Researcher: The target is primosomal replication protein N from Candidatus Kinetoplastibacterium: MNNLEIDVTFIENKGLRYTKTGIPVLEMLLENYSKVMESGLEREVRFQILSVAIGYITDILINMPIGCKFSAKGFIAPAYRGSALLKFHLQEIYNT

The starting minibinder, 77 residues long, is: GNSSREDEYELDLIIAFATAYAEKYEKRAGQGIPPEIIAEMENLIKALAEEMKEVDDEELRREAREAIRRFRRLLAQ

Here is the predicted structure of the unmutated complex.
């Protein structure tokens, strides 16, 4: 199972492009800030993650202002085969 | 294999999109598929087949073919 649900801030719209067959693809930079429990102790977590969306959801995302917050569902995959560099593949948004 | 990272990445994106799309309409068993959705599925079949030509990775090609088979199954109902 590779399903990630995180709360994010929209940090950067890195550009809309189209596949060679015309499907829209949006690259983004997203940021998570959260408080998590680890071994009974609360700690703060903050990270940025390169992200990508494809298809209809790009119409929603391209009009969202920088700094807005939402929840996202998707999965993690390498940027290319064998890479430790990861991207978040955003499939759904909510709490917008 | 001579496929570029960009071609593989692009096909992988389309596969993920097509797979989610197929799952959505498979959950609606017994409900007809609207004509505009049929057209979109046919366009995704064409996109998968065309983009697969530029990719040598066998796992990606297998996944693309499976997404196509799922759409064809839905369209044949």
């Amino acid at each position: 199972m590779n399903n990630l649900e995180i709360d994010v801030t929209f940090i950067e719209n890195k550009g809309l492009r189209y596949t060679k067959t015309g499907i829209p693809v949006l690259e983004m930079l997203l940021e998570n800030y959260s408080k998590v429990m680890e071994s009974g102790l609360e700690r703060e977590v903050r990270f940025q993650i390169l992200s990508v969306a494809i298809g209809y959801i790009t119409d929603i995302l391209i009009n969202m202002p920088i700094g807005c917050k939402f929840s996202a569902k998707g999965f993690i995959a390498p940027a290319y085969r064998g890479s430790a560099l990861l991207k978040f593949h955003l499939q759904e948004i909510y709490n917008t | 294999g001579n496929s570029s990272r960009e071609d593989e990445y692009e096909l992988d994106l389309i596969i993920a999109f097509a797979t989610a799309y197929a799952e959505k309409y498979e959950k609606r068993a017994g409900q007809g598929i609207p004509p505009e959705i049929i057209a979109e599925m046919e366009n995704l079949i064409k996109a998968l087949a065309e983009e697969m030509k530029e990719v040598d990775d066998e796992e990606l090609r297998r996944e693309a073919r499976e997404a196509i088979r799922r759409f064809r199954r839905l369209l044949a109902q």

Where do they meet?

Modeller: Mostly on the target's strands, where I23, V25, V52, I54 and F75 offer hydrophobic surface, with charged R17 and the loop residues K20, T21, Y80 and R81 nearby. The binder presents its first two helices. All structures and outcomes here are computed, and none has been measured.

Researcher: How does binder mutation I14A fare against the starting design?

Modeller: Far worse, by prediction. In helix 1, I14 rests against target T19 and I23. With alanine, no reliable binding pose emerges, probably because a methyl group cannot fill that space. The start remains the parent, the best design so far, on which each new mutation is made.

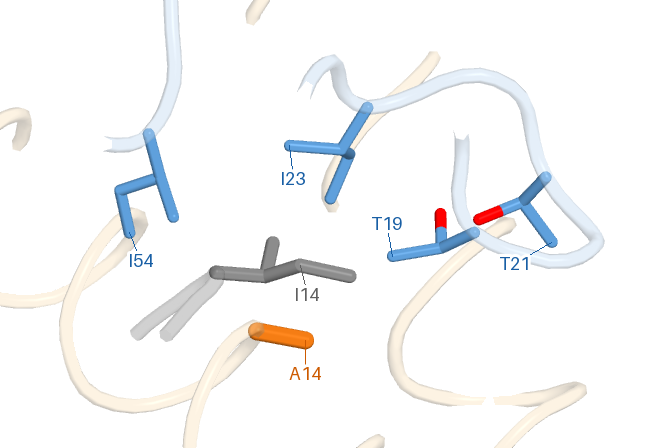
I14A is shown with the old side chain gray, the new one orange, and target T19, T21, I23 and I54 blue. Each close-up shows one of several predicted models, with close polar atoms joined by dashes; the text follows the consensus of the predictions, so the two can differ.

Researcher: Is L13N/A16R bad news for binding?

Modeller: Yes, predicted binding suffers badly. On helix 1, L13 meets target V25 and V52, and A16 meets target F75. The mutant cannot be placed with confidence. Polar or charged groups may be costly against this hydrophobic surface, though the two effects cannot be separated.

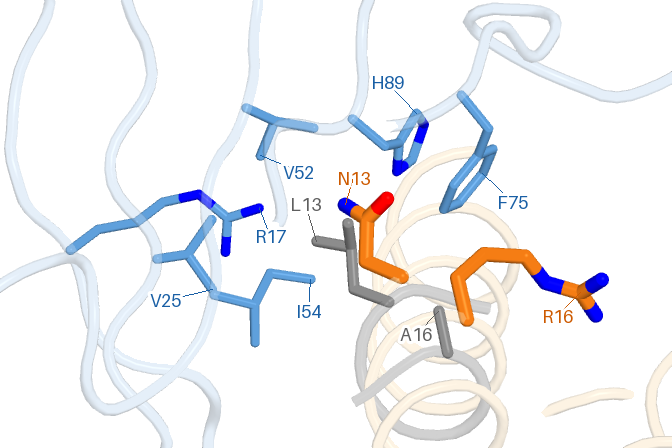
L13N/A16R is shown near target V25, V52 and F75.

Researcher: Would L13F be preferred over the parent?

Modeller: No, the parent is expected to bind better. Phenylalanine keeps target V25 and V52 and reaches H89, but the pose shifts. Binder E40 gains contacts, while binder I14 loses its packing and Y9 its hydrogen bond to target E27. The ring may be too bulky to sit as leucine does.

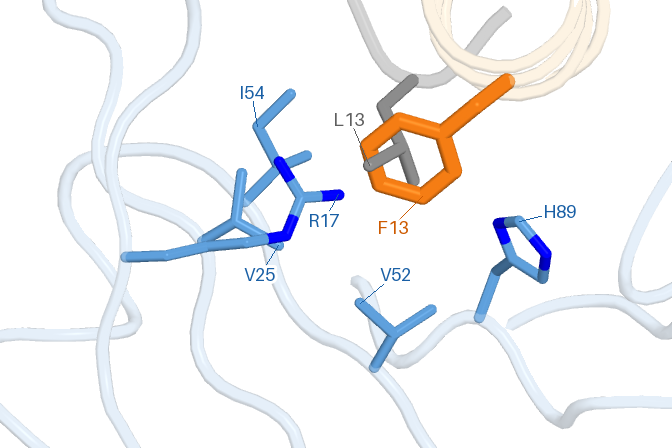
L13F is shown with target V25, V52 and H89.

Researcher: True or false: E10H/F17M strengthens binding.

Modeller: False; modelled binding gets much weaker, with no dependable pose. In the parent's first helix, E10 forms salt bridges with target R17 and K20, and F17 lies against target I54 and G55. Losing the negative charge, the phenyl ring or both could be responsible.

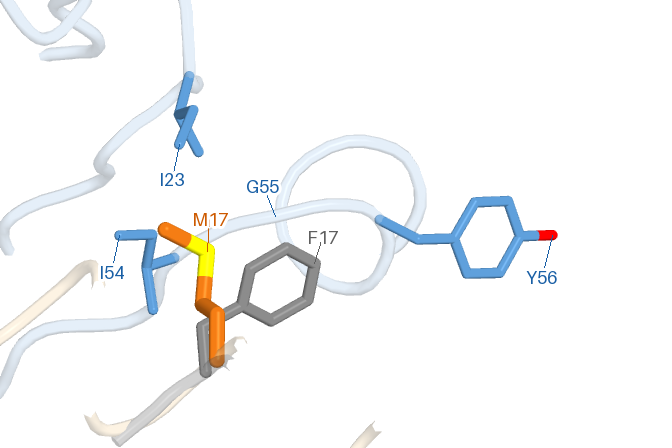
F17M is overlaid on the earlier design's pose, beside target I54, G55 and Y56.

Researcher: How does A16N/E50I compare with the parent?

Modeller: It is predicted to fare better, and becomes the parent. Binder position 16 still touches target F75, and position 50, on helix 2, still touches target T21. Isoleucine may suit threonine's methyl group, but the unchanged contacts do not explain the gain or assign it to either mutation.

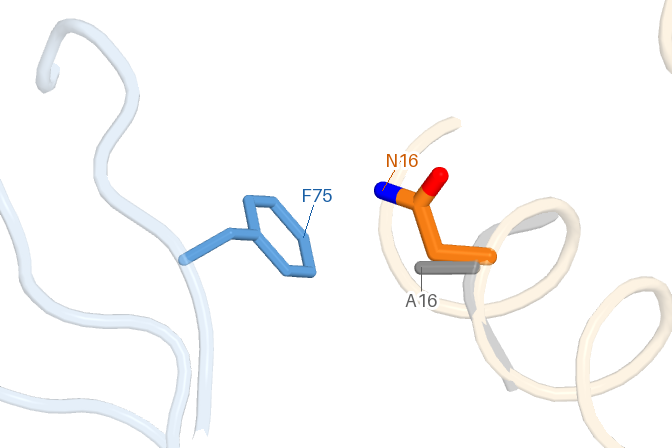
A16N is shown beside target F75.

Researcher: Does D12T/E51D hurt binding?

Modeller: Yes, the computed loss is large. Binder position 12, on helix 1, has no stable contact before or after. On helix 2, E51 hydrogen-bonds to target T19 and T21 and pairs with K20, whereas aspartate only grazes that loop. It keeps the charge but is one carbon shorter, suggesting that reach matters.

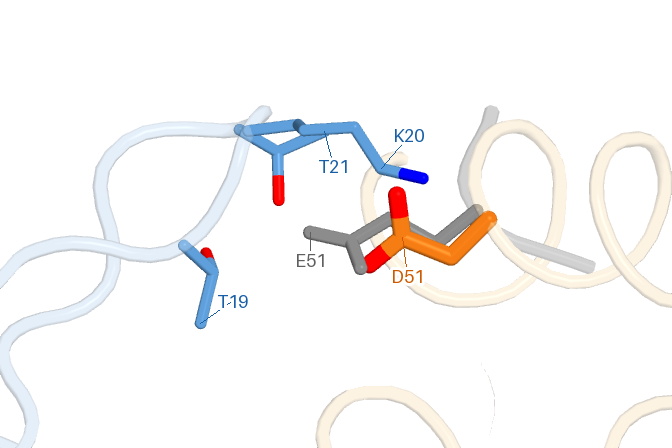
E51D is shown with target T19, K20 and T21.

Researcher: Would Y9R/E51Q be preferred for engaging the target?

Modeller: Yes, it is predicted to bind far better and is the new parent. Binder Q51 keeps hydrogen bonds to target T19 and T21 without the salt bridge. Position 9, on helix 1, trades hydrogen bonds to target E27 and K87 for contact with Y80, whose ring can suit arginine's flat end.

The pose also shifts: binder D12 pairs with target R81, binder L13 reaches target I54, and binder F17 reaches target V52, while binder R5 and I14 lose their packing. Neither mutation alone can take the credit.

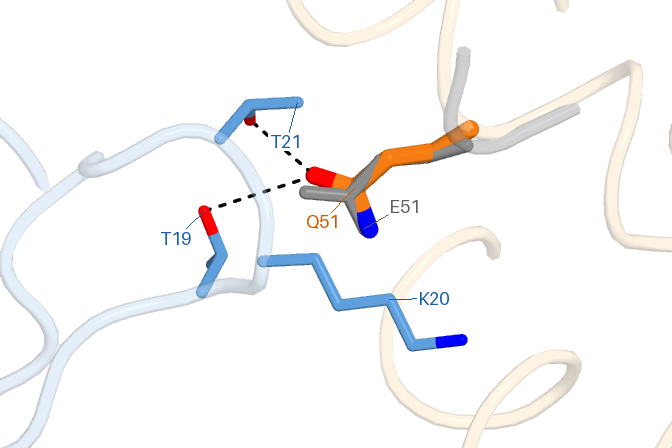
E51Q is shown with target T19, K20 and T21.

Researcher: True or false: R9E/F17M improves binding.

Modeller: False; predicted binding weakens. Glutamate at binder position 9 gives up target Y80 and only brushes A79. Binder F17 nestles among target V52, A53, I54, F75, H89 and Q91, whereas methionine meets just I54 and G55. Both losses of packing plausibly contribute.

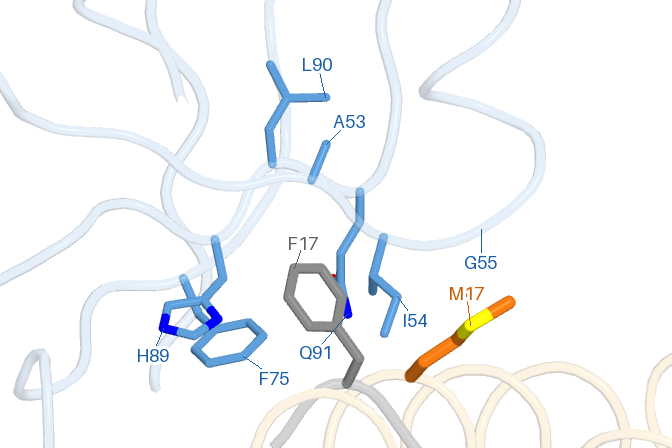
F17M is shown among target I54, G55, F75 and H89.

Researcher: How does I37Q/N43Q fare?

Modeller: About equally in the predictions, so the parent stays. Both mutations lie on helix 2. Position 37 still leans on target Y56, and position 43 still skims target I23. Binder Y21 gains contact with target Q91 without evident benefit.

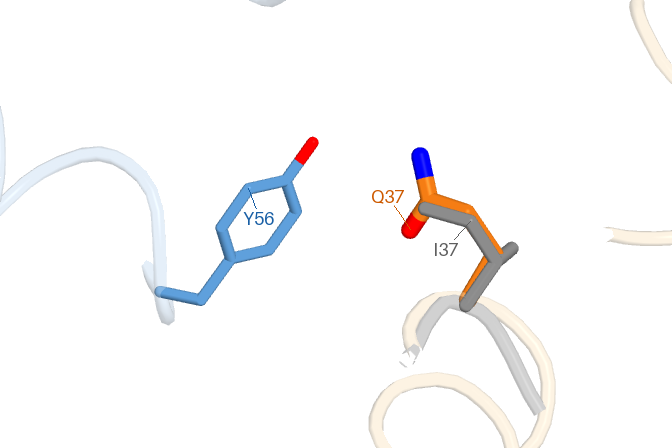
I37Q is shown next to target Y56.

Researcher: Is R28L/N43Q bad news?

Modeller: No, it is neutral for predicted binding, and is not carried forward. Binder position 28, on helix 1, makes no lasting contact either way, and position 43 stays at the fringe of target I23. Binder E40 slips off target G55 at no apparent cost.

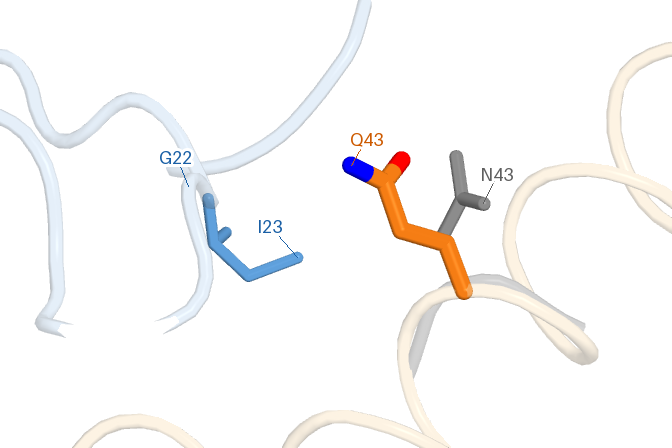
N43Q is shown near target G22 and I23.

Researcher: Would R9H/E59D be preferred over the parent?

Modeller: No; neither is expected to bind better, and the parent stays. Histidine preserves the contact with target Y80, perhaps because it too has a flat face. On helix 3, shortening E59 sacrifices a salt bridge to target R81, so that bridge seems dispensable here.

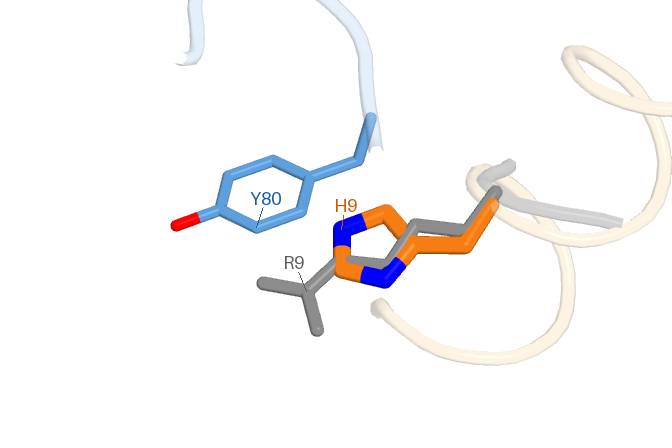
R9H is shown beside target Y80.

Researcher: True or false: N16L/E40N strengthens binding.

Modeller: False; computed binding falls sharply. Binder L16 still touches target F75, but binder F17 loses that contact, possibly crowded out by leucine. On helix 2, N40 lies against target Y56, giving up glutamate's hydrogen bond to that backbone and its contact with target G55. Either mutation could be at fault.

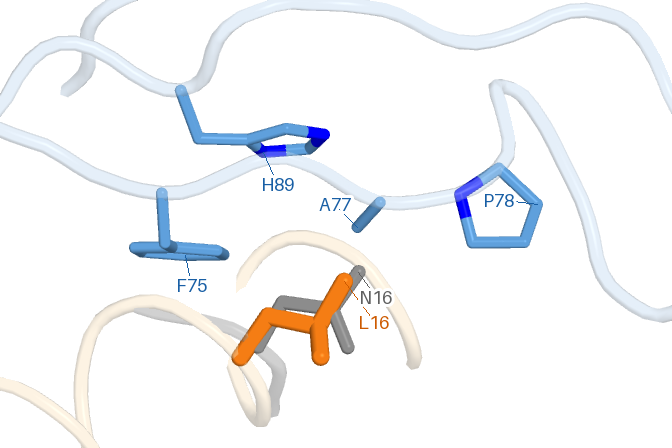
N16L is shown with target F75, A77, P78 and H89.

Researcher: How does R9F/Q51A compare?

Modeller: It is predicted to fare far worse, with no trustworthy pose. Alanine cannot make the side-chain hydrogen bonds that binder Q51 offers target T19 and T21, and phenylalanine removes the positive charge beside target Y80. Together with the E51D design, this hints that position 51 needs length, though neither isolates it.

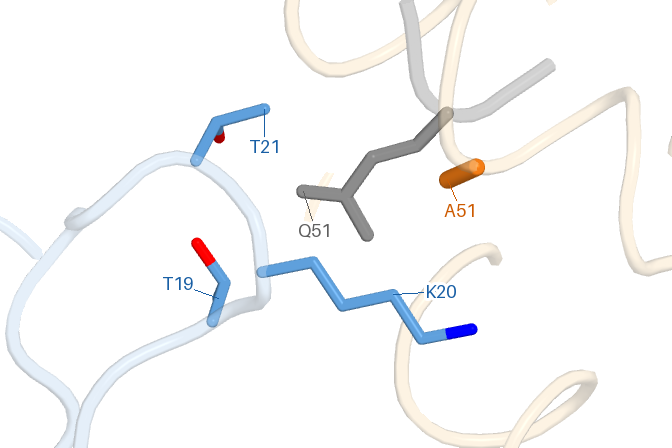
Q51A is shown near target T19, K20 and T21.

Researcher: Is F17Y/E59K bad for binding?

Modeller: Yes, modelled binding suffers greatly. Tyrosine leaves target F75 and H89 for a position along I54, G55 and Y56, hydrogen-bonding to the Y56 backbone. Its hydroxyl may be poorly accommodated where phenylalanine sits. Meanwhile, binder K59 brings a like charge toward target R81, and binder positions 59 and 12 both lose their salt bridges there.

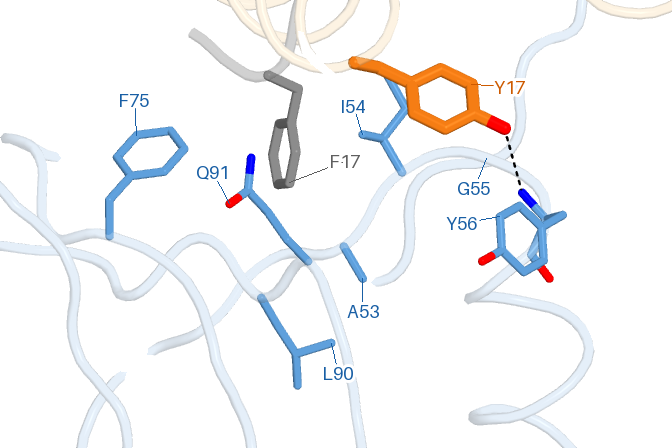
F17Y is shown among target I54, G55, Y56 and F75.

Researcher: Would E10W/L60Y be preferred?

Modeller: No, the parent is predicted to bind much better. Tryptophan spreads over target R17, Y18, T19 and V25 but forfeits the salt bridge to R17. Position 60, on helix 3, still touches target R81. Binder D7 and D12 lose their salt bridges too, although E6 gains one. The added bulk apparently fails to make up for the disturbed charge pairing.

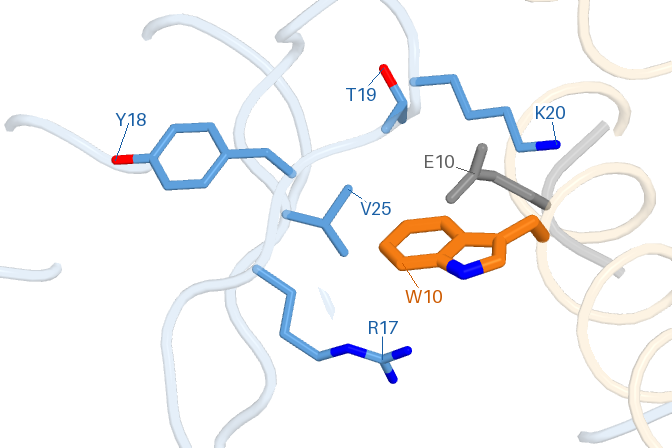
E10W is shown with target R17, Y18, T19 and V25.

Researcher: True or false: E40L strengthens binding.

Modeller: True, predicted binding improves, and this design becomes the parent. Leucine exchanges glutamate's contact with target G55 and hydrogen bond to the Y56 backbone for packing against Y56. Asparagine also meets that tyrosine in N16L/E40N, so the advantage may lie in a nonpolar surface, though N16L clouds the comparison.

Elsewhere, binder I14 regains target T19 and binder N16 hydrogen-bonds to target H89, while binder L13 leaves target I54 and binder Q51 loses its hydrogen bond to target T19.

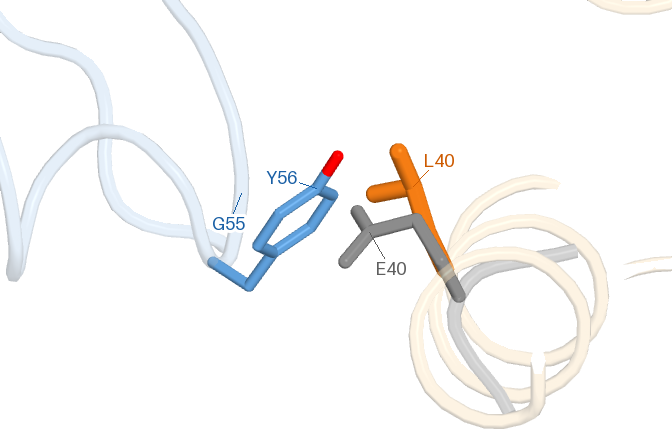
E40L is shown beside target G55 and Y56.

Researcher: How does F17V/Y21M fare against that parent?

Modeller: Far worse, by prediction. Valine retains only target I54 from the broad patch that binder F17 covers, and is probably too small. Further along helix 1, methionine loses tyrosine's hydrogen bond to the backbone of target Q91 and scarcely reaches that residue. Both changes may matter.

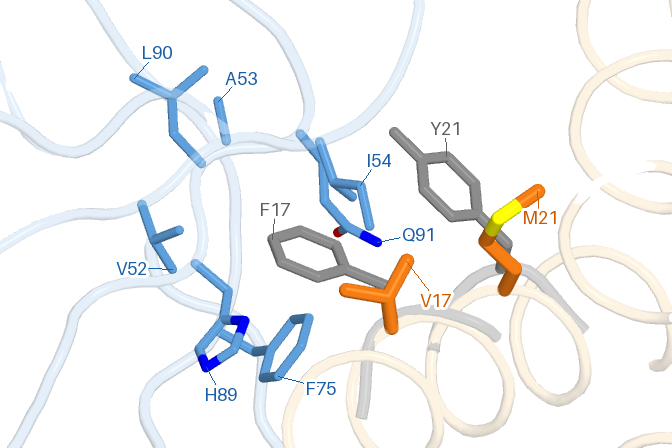
F17V/Y21M is shown with target V52, I54, F75, H89 and Q91.

Researcher: Which design is best overall?

Modeller: The one carrying Y9R/A16N/E40L/E50I/E51Q. It has a confidently modelled interface and is predicted to bind far better than the start: GNSSREDERELDLIINFATAYAEKYEKRAGQGIPPEIIALMENLIKALAIQMKEVDDEELRREAREAIRRFRRLLAQ

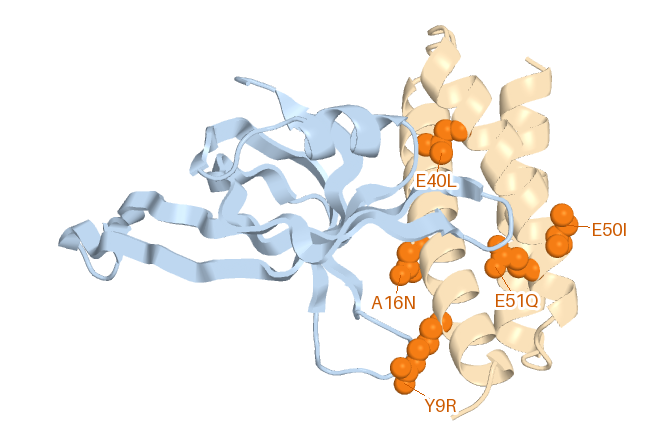
The final complex shows the target in pale blue and the binder in pale orange, with side chains that differ from the start as orange spheres.

Researcher: What does this target want from a binder?

Modeller: The predictions favor a closely fitted hydrophobic center on helix 1: leucine at 13 against target V25 and V52, isoleucine at 14 by target T19, and phenylalanine at 17 among target V52, I54, F75 and H89. On helix 2, they favor leucine at 40 against target Y56, the only gain traced to a single mutation.

Around that center, they favor acidic binder residues facing basic target ones: D7 and E54 with K20, E10 with R17, and D12 with R81. Paired mutations give less certain support for arginine or histidine at binder position 9, asparagine at 16, tyrosine at 21, isoleucine at 50 and a long polar side chain, such as glutamine, at 51.

They argue against shrinking position 14 or enlarging 13 and, from paired mutations, against replacing binder F17, removing the charge at 10 or shortening 51. The substitutions tried at binder positions 28, 37 and 43 bring no predicted benefit.